A glutamine sits at the heart of this site on a bacterial DNA-binding protein, where the framework and all three binding loops (CDRs) of the starting nanobody converge on it. All the structures here, and all judgments of whether binding rises, falls or holds, are computed rather than measured.

Target: MSKTMRIQSVVGSLGRTIIARLLPGTDMLEGIEETCRQHGVKNGVILCAIGSLSQATFTYPISDASAKVGIVYCDPIVVPGPVEFYGGQGIICQSEQDEYLIHFHASASDESAKVFGGHFLVGNTILATLDLIISEVQDVKMLRLFDEETGFVQFSPER

Starting nanobody: QVQLVESGGGLVQAGGSLRLSCVVSGSISKWKSAGWYRQAPGKQRELVAAINRFGRTKYVDSVKGRFTISKDNAKKTVYLQMNSLKPEDTADYFCNLLDEVRPFDGVWGQGTQVTVSS

The predicted pose of the binder on its target:
Amino acid sequence: MSKTMRIQSVVGSLGRTIIARLLPGTDMLEGIEETCRQHGVKNGVILCAIGSLSQATFTYPISDASAKVGIVYCDPIVVPGPVEFYGGQGIICQSEQDEYLIHFHASASDESAKVFGGHFLVGNTILATLDLIISEVQDVKMLRLFDEETGFVQFSPER
Amino acid sequence: QVQLVESGGGLVQAGGSLRLSCVVSGSISKWKSAGWYRQAPGKQRELVAAINRFGRTKYVDSVKGRFTISKDNAKKTVYLQMNSLKPEDTADYFCNLLDEVRPFDGVWGQGTQVTVSS
Repeated sequence: MSKTMRIQSVVGSLGRTIIARLLPGTDMLEGIEETCRQHGVKNGVILCAIGSLSQATFTYPISDASAKVGIVYCDPIVVPGPVEFYGGQGIICQSEQDEYLIHFHASASDESAKVFGGHFLVGNTILATLDLIISEVQDVKMLRLFDEETGFVQFSPER
Repeated sequence: QVQLVESGGGLVQAGGSLRLSCVVSGSISKWKSAGWYRQAPGKQRELVAAINRFGRTKYVDSVKGRFTISKDNAKKTVYLQMNSLKPEDTADYFCNLLDEVRPFDGVWGQGTQVTVSS
């Protein structure tokens, strides 16, 4: 039997770089989305996001043998601030309904220096600052589409 | 916490009309858009129409002029009015709500079957 590599890929390029600061009281994901919208960036990558939060909200996968790919996501976890936000890796995508979908995995710590992280959701409120650098991605569509194989909306890059 | 229940599907002759309803229950602090999707046997699920929280709509070409998406915020309901139905419209129809809490998954209903006979 031959083994087929299971890869979806396209070639794009990096465009403009957005340098921004999110101010106290701003929701992190809403602020990133609005930063992109204000500059006409529909597809992007988060290069840097560091700061502090007055509240953190995230989820992560847990095992579930009955689920289609063996995992489900737990109910949102809320950590009260102050939180030191270390950042992580994120991509800025579009839905088929022409809305922003930001996929952002990151780490942080609480005031006891306990480190945590996961898939960040709405509900992360800026305490002092979030220093933010985003790069535009050009020549591709960064979509998130329903994926029958996994039963989730997944990244589907296209020309 | 959020649940979507579709209704209004059924058997209809070609050229007929149906109105699908998607009732949203539970608490929503913010949502971005709602969409109707369909899936015929052996095919991938495809977007049919979408409406965002400001009322802007989008339709795929195969249904433009025949289908109308709308919402009633007081009833927490999203509608799909389907006119001039064709056998090619036969599918399971699903409602999706894209919200602020789970942006990559959204919330899906269980679907309602539409069958258009010739």

That glutamine is the target's Gln97. Numbering runs sequentially along each chain, not by an antibody scheme, and residues belong to the binder unless marked as the target's. Each mutant is made from and compared with the current lead, initially the starting nanobody.

## Positions 98 and 102

Is L98R/R102W predicted to enhance, reduce or preserve affinity? To reduce it greatly. In CDR3, Leu98 rests against target Glu99 and Leu101, while Arg102 only grazes target Tyr73 and Cys74. The mutant cannot be placed reliably on the target. Arginine may be too long and polar for the leucine's place, but either edit could be responsible.

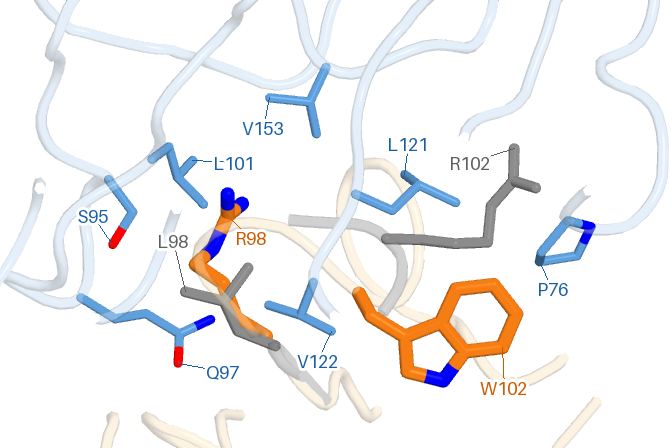
L98R/R102W overlaid on the lead's pose, with old side chains gray, new ones orange and target residues, including Gln97, Leu101 and Leu121, blue. Throughout, dashed lines are the polar contacts of just the one model drawn; the text follows the consensus of the predictions, so the two can differ.

## Positions 34 and 58

Does A34H/K58N raise predicted binding? It doesn't; it lowers it. Lys58 in CDR2 forms a salt bridge with target Asp98 and a hydrogen bond to the backbone of target Glu96. The shorter, neutral asparagine makes neither. Position 34 in CDR1 stays in marginal contact with target Gln97, so the lost lysine is the likelier cause.

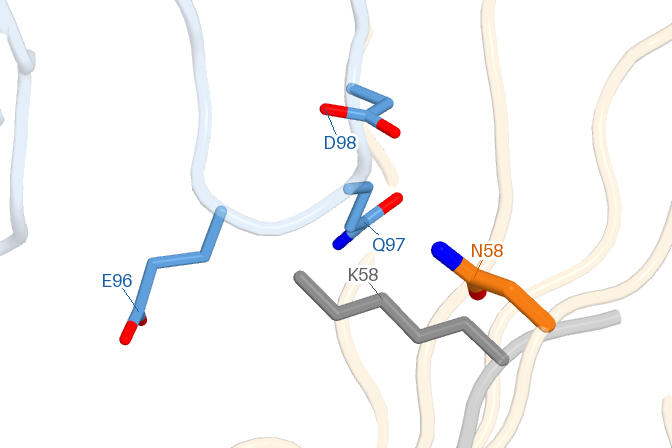
K58N beside target Glu96, Gln97 and Asp98.

## Positions 100 and 104

Is modelled binding lost with E100G/F104Y? No, it's gained, and this mutant becomes the current lead. Glu100 in CDR3 touches target Val122 but holds its negative charge near target Glu30. Glycine gives up the contact and plausibly relieves the repulsion. Tyr104 keeps phenylalanine's contact with target Tyr73, though not with target His119, and framework Trp108 now reaches target Val153. Neither edit is tested alone.

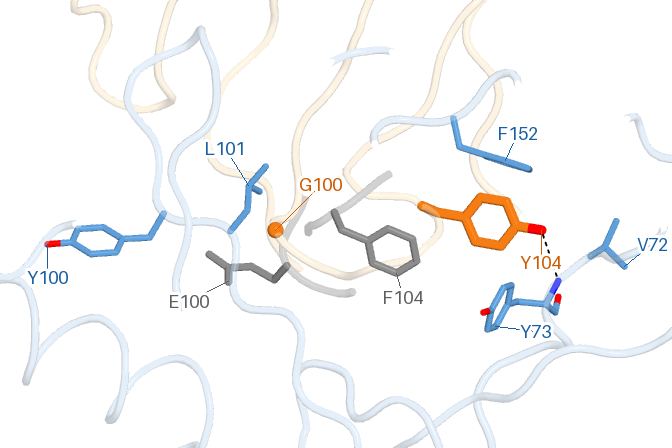
E100G/F104Y near target Tyr73, Tyr100 and Phe152, with the old binder overlaid on the new pose.

## Position 105

Will the target be bound less tightly after D105G? No, more tightly, by prediction, and the edit is carried forward. Asp105 in CDR3 lies against the hydrophobic target Val153, which glycine hardly reaches. The gains appear nearby: Gly100 forms a backbone hydrogen bond with target Ile102, Leu98 meets target Leu101, and Val101 meets target Leu29. Shedding the charge or adding flexibility may let the loop settle, outweighing the lost salt bridge between Lys30 and target Glu30.

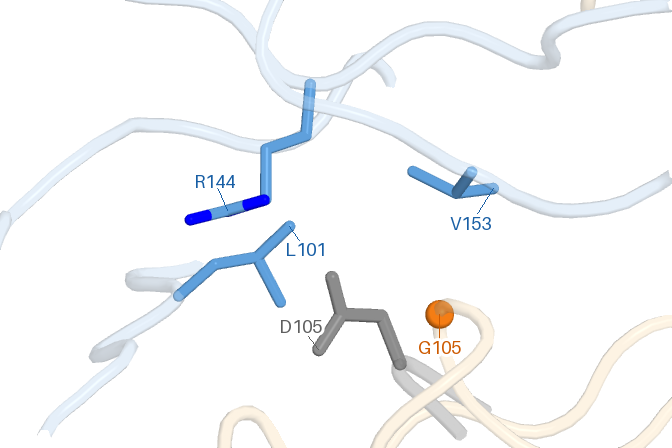
D105G with target Leu101, Arg144 and Val153.

## Positions 52 and 98

Is N52Q/L98G affinity-enhancing, affinity-reducing or affinity-neutral? It is predicted to be strongly affinity-reducing. Asn52 in CDR2 merely brushes target Glu99, whereas Leu98 fits against target Gln97, Glu99 and Leu101. No dependable binding position emerges for the mutant, possibly because glycine leaves that space empty.

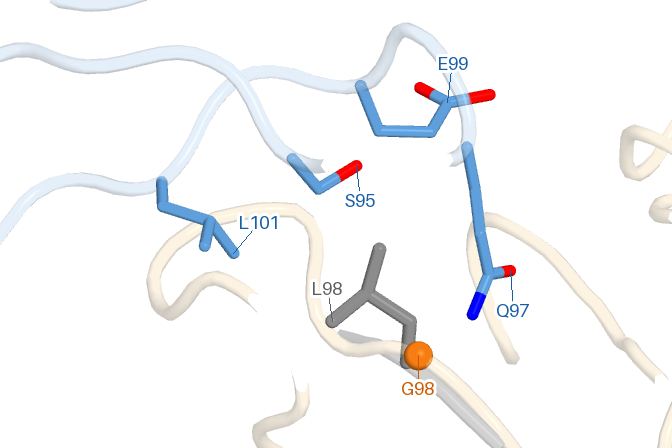
L98G overlaid on the lead's pose near target Gln97, Glu99 and Leu101.

## Positions 32, 58 and 103

Does K32Y/K58T/P103S strengthen computed binding? It doesn't; it weakens it sharply. Replacing the lysines removes salt bridges to target Glu33 and Asp98, and Tyr32 in CDR1 lies against target Val122 instead. Serine in CDR3 loses proline's contacts with target Thr59, Tyr73 and His119. The binder shifts, and Ser33 lets go of target Gln97. With so much lost, no single edit can be blamed.

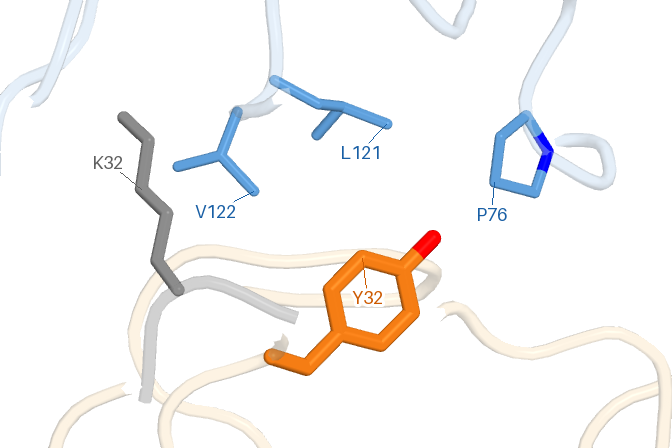
K32Y near target Pro76, Leu121 and Val122, with the old binder overlaid on the new pose.

## Position 103

Is binding lost with P103W? No, it's predicted to be preserved, and the current lead stays. The large ring keeps contact with target Tyr73 and His119 and trades target Thr59 for Leu121 and Phe152. However, the backbone hydrogen bonds from Gly100 to target Ile102 and from Val101 to target His119 disappear. The gains and losses appear to cancel.

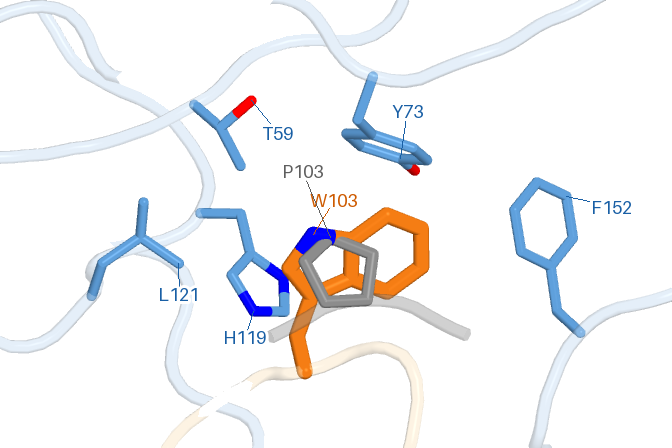
P103W among target Thr59, Tyr73, His119, Leu121 and Phe152.

## Positions 32, 33 and 104

Will the target be held less tightly after K32N/S33R/Y104I? Yes, far less tightly, the prediction says. In the current lead, Lys32 pairs with target Glu33, Ser33 hydrogen-bonds to target Gln97, and Tyr104 lies against target Tyr73 and Phe152. The edits remove a charge, enlarge a small residue and discard an aromatic ring. Any of these could matter, and the mutant's placement is too uncertain to tell.

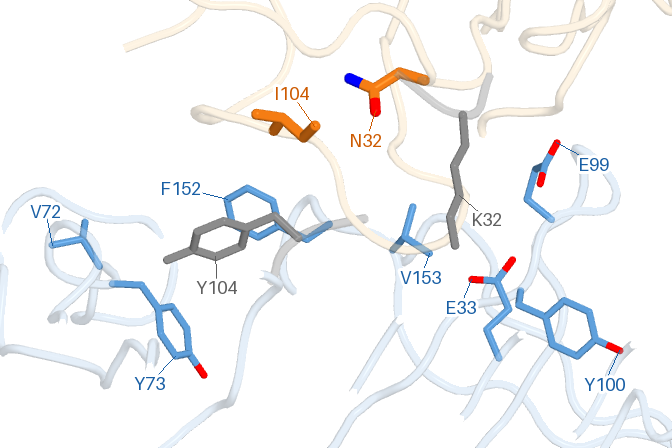
K32N/Y104I overlaid on the lead's pose near target Glu33, Tyr73, Glu99 and Phe152.

## Positions 34 and 105

Does A34L/G105A enhance, reduce or maintain modelled affinity? It reduces it greatly. Both original residues scarcely meet the target, and neither replacement makes steady contact. Yet the binder moves, breaking the hydrogen bonds from Tyr37 to target Gln97 and from Gly100 to target Ile102. One or both positions may lack room for the added bulk.

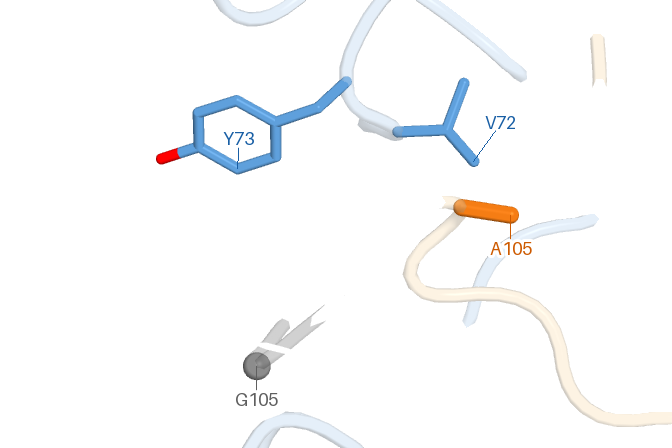
G105A with target Val72 and Tyr73, the old binder overlaid on the new pose.

## Positions 96 and 100

Is N96D/G100P expected to raise binding? No, to lower it steeply. Asn96 in CDR3 hydrogen-bonds to target Gln97, and Gly100 to the backbone of target Ile102. Both bonds vanish. Aspartate lacks asparagine's side-chain donor, while proline lacks a backbone NH and stiffens the loop, so both edits may contribute.

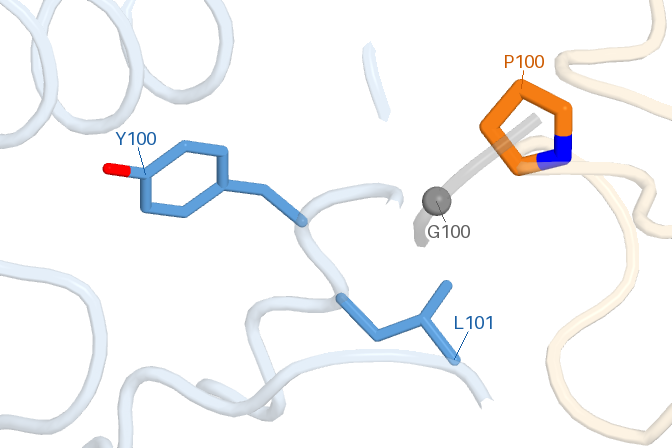
G100P beside target Tyr100 and Leu101.

## Positions 98 and 101

Is binding lost with L98N/V101I? Yes, predicted binding declines severely. Ile101 keeps most of valine's contacts, including target Leu29 and Leu121, but loses target Val122. The smaller, polar Asn98 only skims target Gln97 and Leu101, where leucine fits closely. That loosening is the more plausible cause.

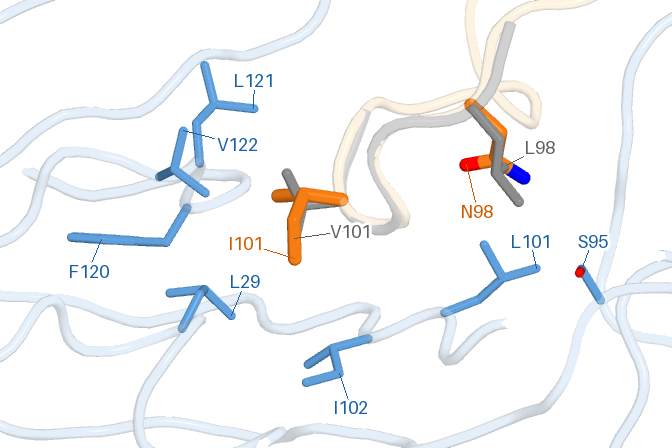
L98N/V101I with target Leu29, Leu101, Leu121 and Val122.

## Positions 55, 100 and 102

Will G55D/G100D/R102S leave the target less tightly bound? Yes, in the computed comparison it does. Positions 55 and 102 have little or no contact before or after. Asp100 loses glycine's backbone bond to target Ile102 and brings negative charge near target Glu30 and Glu33. Repulsion, as suspected for Glu100, may outweigh new hydrogen bonds from Asn52 to target Glu99 and from Pro103 to target Val153.

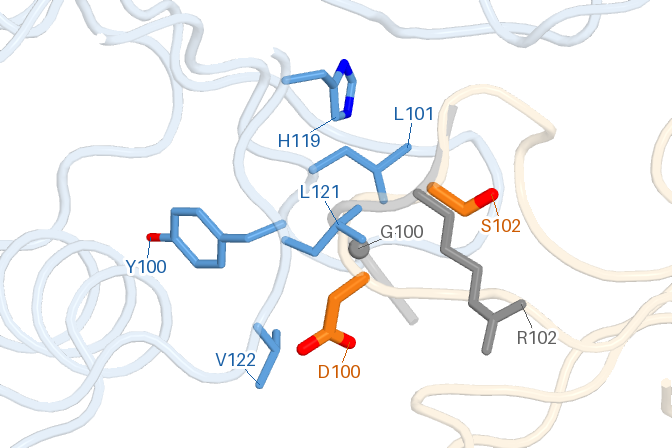
G100D/R102S with target Tyr100, His119, Leu121 and Val122.

## Positions 52, 96 and 102

Which way does N52R/N96I/R102Y move predicted affinity, if at all? Far downward. Arg52 gains a salt bridge with target Glu99, and position 102 stays peripheral. But the isoleucine side chain cannot replace Asn96's hydrogen bond to target Gln97, and Tyr37 loses its bond to that glutamine too. The new charge pair apparently cannot make up for this disruption.

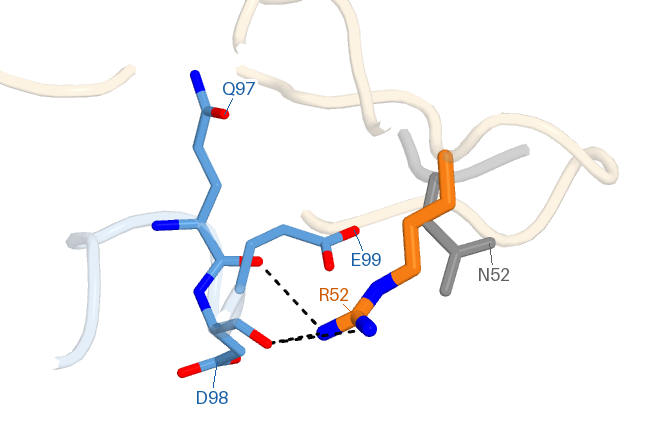
N52R beside target Gln97, Asp98 and Glu99.

## Positions 50 and 98

Does A50I/L98F improve modelled binding? It doesn't; it worsens it greatly. Ile50 in CDR2 still touches target Gln97, as alanine does. Phe98 keeps only target Leu101 among leucine's partners, the binder shifts, and Ser33 loses its hold on target Gln97 and Glu99. Larger side chains may overcrowd the glutamine's surroundings.

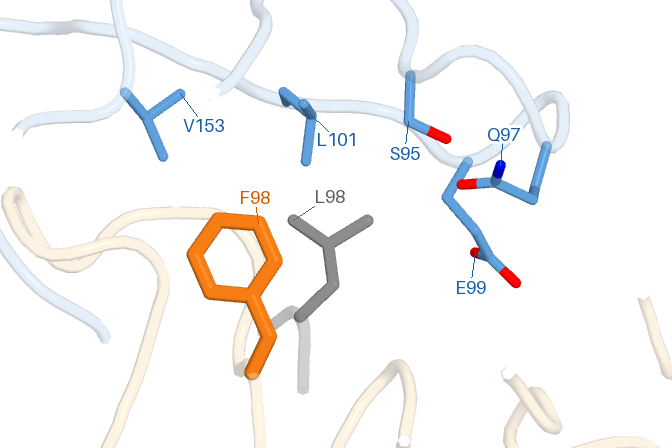
L98F with target Gln97, Glu99 and Leu101.

## Positions 99, 101 and 104

Does D99T/V101A/Y104F cost binding? No, a gain is predicted, and this mutant becomes the current lead. Position 99 makes no lasting contact either way, though threonine removes a negative charge from CDR3. Alanine gives up valine's close fit with target Leu29, Leu121 and Val122. The restored Phe104 loses a hydrogen bond to the backbone of target Tyr73 but adds contact with target His119. Gly100 switches its backbone bond from target Ile102 to target Val122, and Lys30 regains its salt bridge with target Glu30. The credit cannot be divided among the edits.

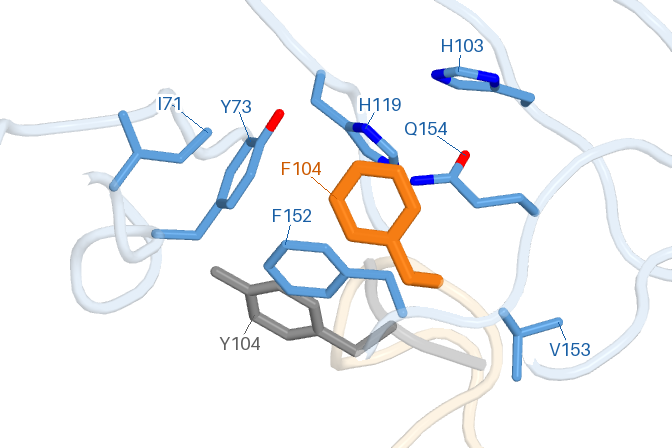
Y104F among target Tyr73, His119 and Phe152.

## Position 52

Will the target be bound less tightly after N52Q? No, about equally tightly by prediction, so Asn52 stays. Asparagine brushes target Glu99, and glutamine adds only glancing contact with target Gln97 and Asp98. This points to L98G as the damaging part of N52Q/L98G, although the current lead has since changed.

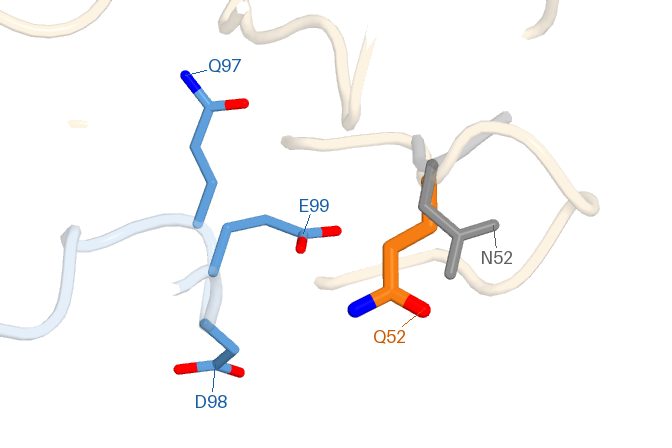
N52Q near target Gln97, Asp98 and Glu99.

## Positions 34, 96 and 98

Is A34V/N96R/L98P enhancing, reducing or neutral for computed affinity? Strongly reducing. All three positions border target Gln97: Ala34 loosely, Asn96 through a hydrogen bond and Leu98 through close contact. The mutant yields no trustworthy complex. Arginine's bulk and proline's backbone constraint may both distort this region.

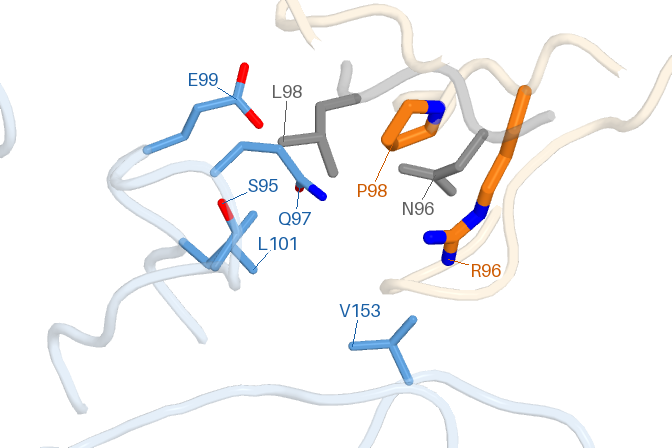
N96R/L98P with target Ser95, Gln97, Glu99 and Leu101.

## Position 102

Does R102K raise binding? It doesn't; predicted binding is flat, and Arg102 stays. Arginine and lysine both just graze target Leu121, so an exchange that keeps the charge probably has little to disturb.

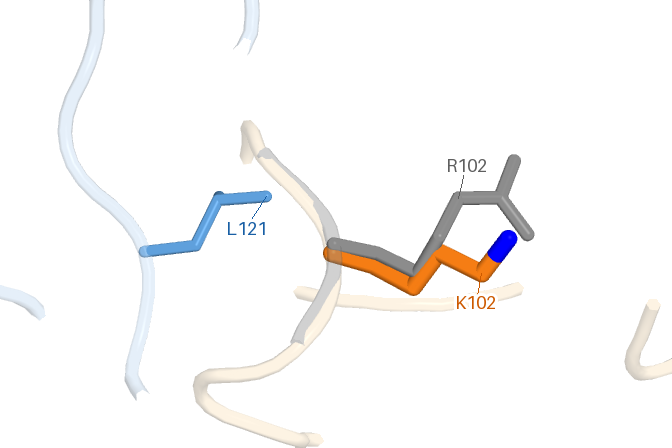
R102K beside target Leu121.

## What the target wants

The best design is the D99T/V101A/Y104F mutant, which is predicted to bind far better than the starting nanobody. Since position 104 returns to phenylalanine, its net edits are D99T/E100G/V101A/D105G, all in CDR3.

Final nanobody: QVQLVESGGGLVQAGGSLRLSCVVSGSISKWKSAGWYRQAPGKQRELVAAINRFGRTKYVDSVKGRFTISKDNAKKTVYLQMNSLKPEDTADYFCNLLTGARPFGGVWGQGTQVTVSS

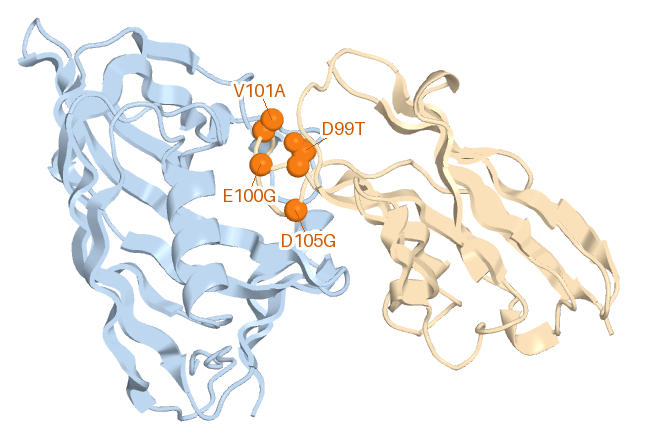
The final complex, with the target pale blue, the binder pale orange and side chains that differ from the start as orange spheres.

The predictions favor a close fit around target Gln97: hydrogen bonds from Ser33, Tyr37 and Asn96, small residues at 34 and 50, and leucine at 98. Every mutant that replaces Asn96 or Leu98 fares far worse, though each carries other edits too.

They also favor positive charge facing the target's acids, with Lys30, Lys32 and Lys58 meeting target Glu30, Glu33 and Asp98. Rings suit the target's aromatic surface: Pro103 and Phe104 cover target Tyr73 and His119, and Trp108 lies against target Phe146 and Val153. Glycine is favored at 105 and appears to suit 100, where the backbone does the bonding.

Conservative edits at 52 and 102, and tryptophan at 103, are tolerated without benefit. The predictions argue against acidic residues at 100 and 105, proline at 98 or 100, losing Lys32 or Lys58, and anything that crowds or loosens the fit around target Gln97.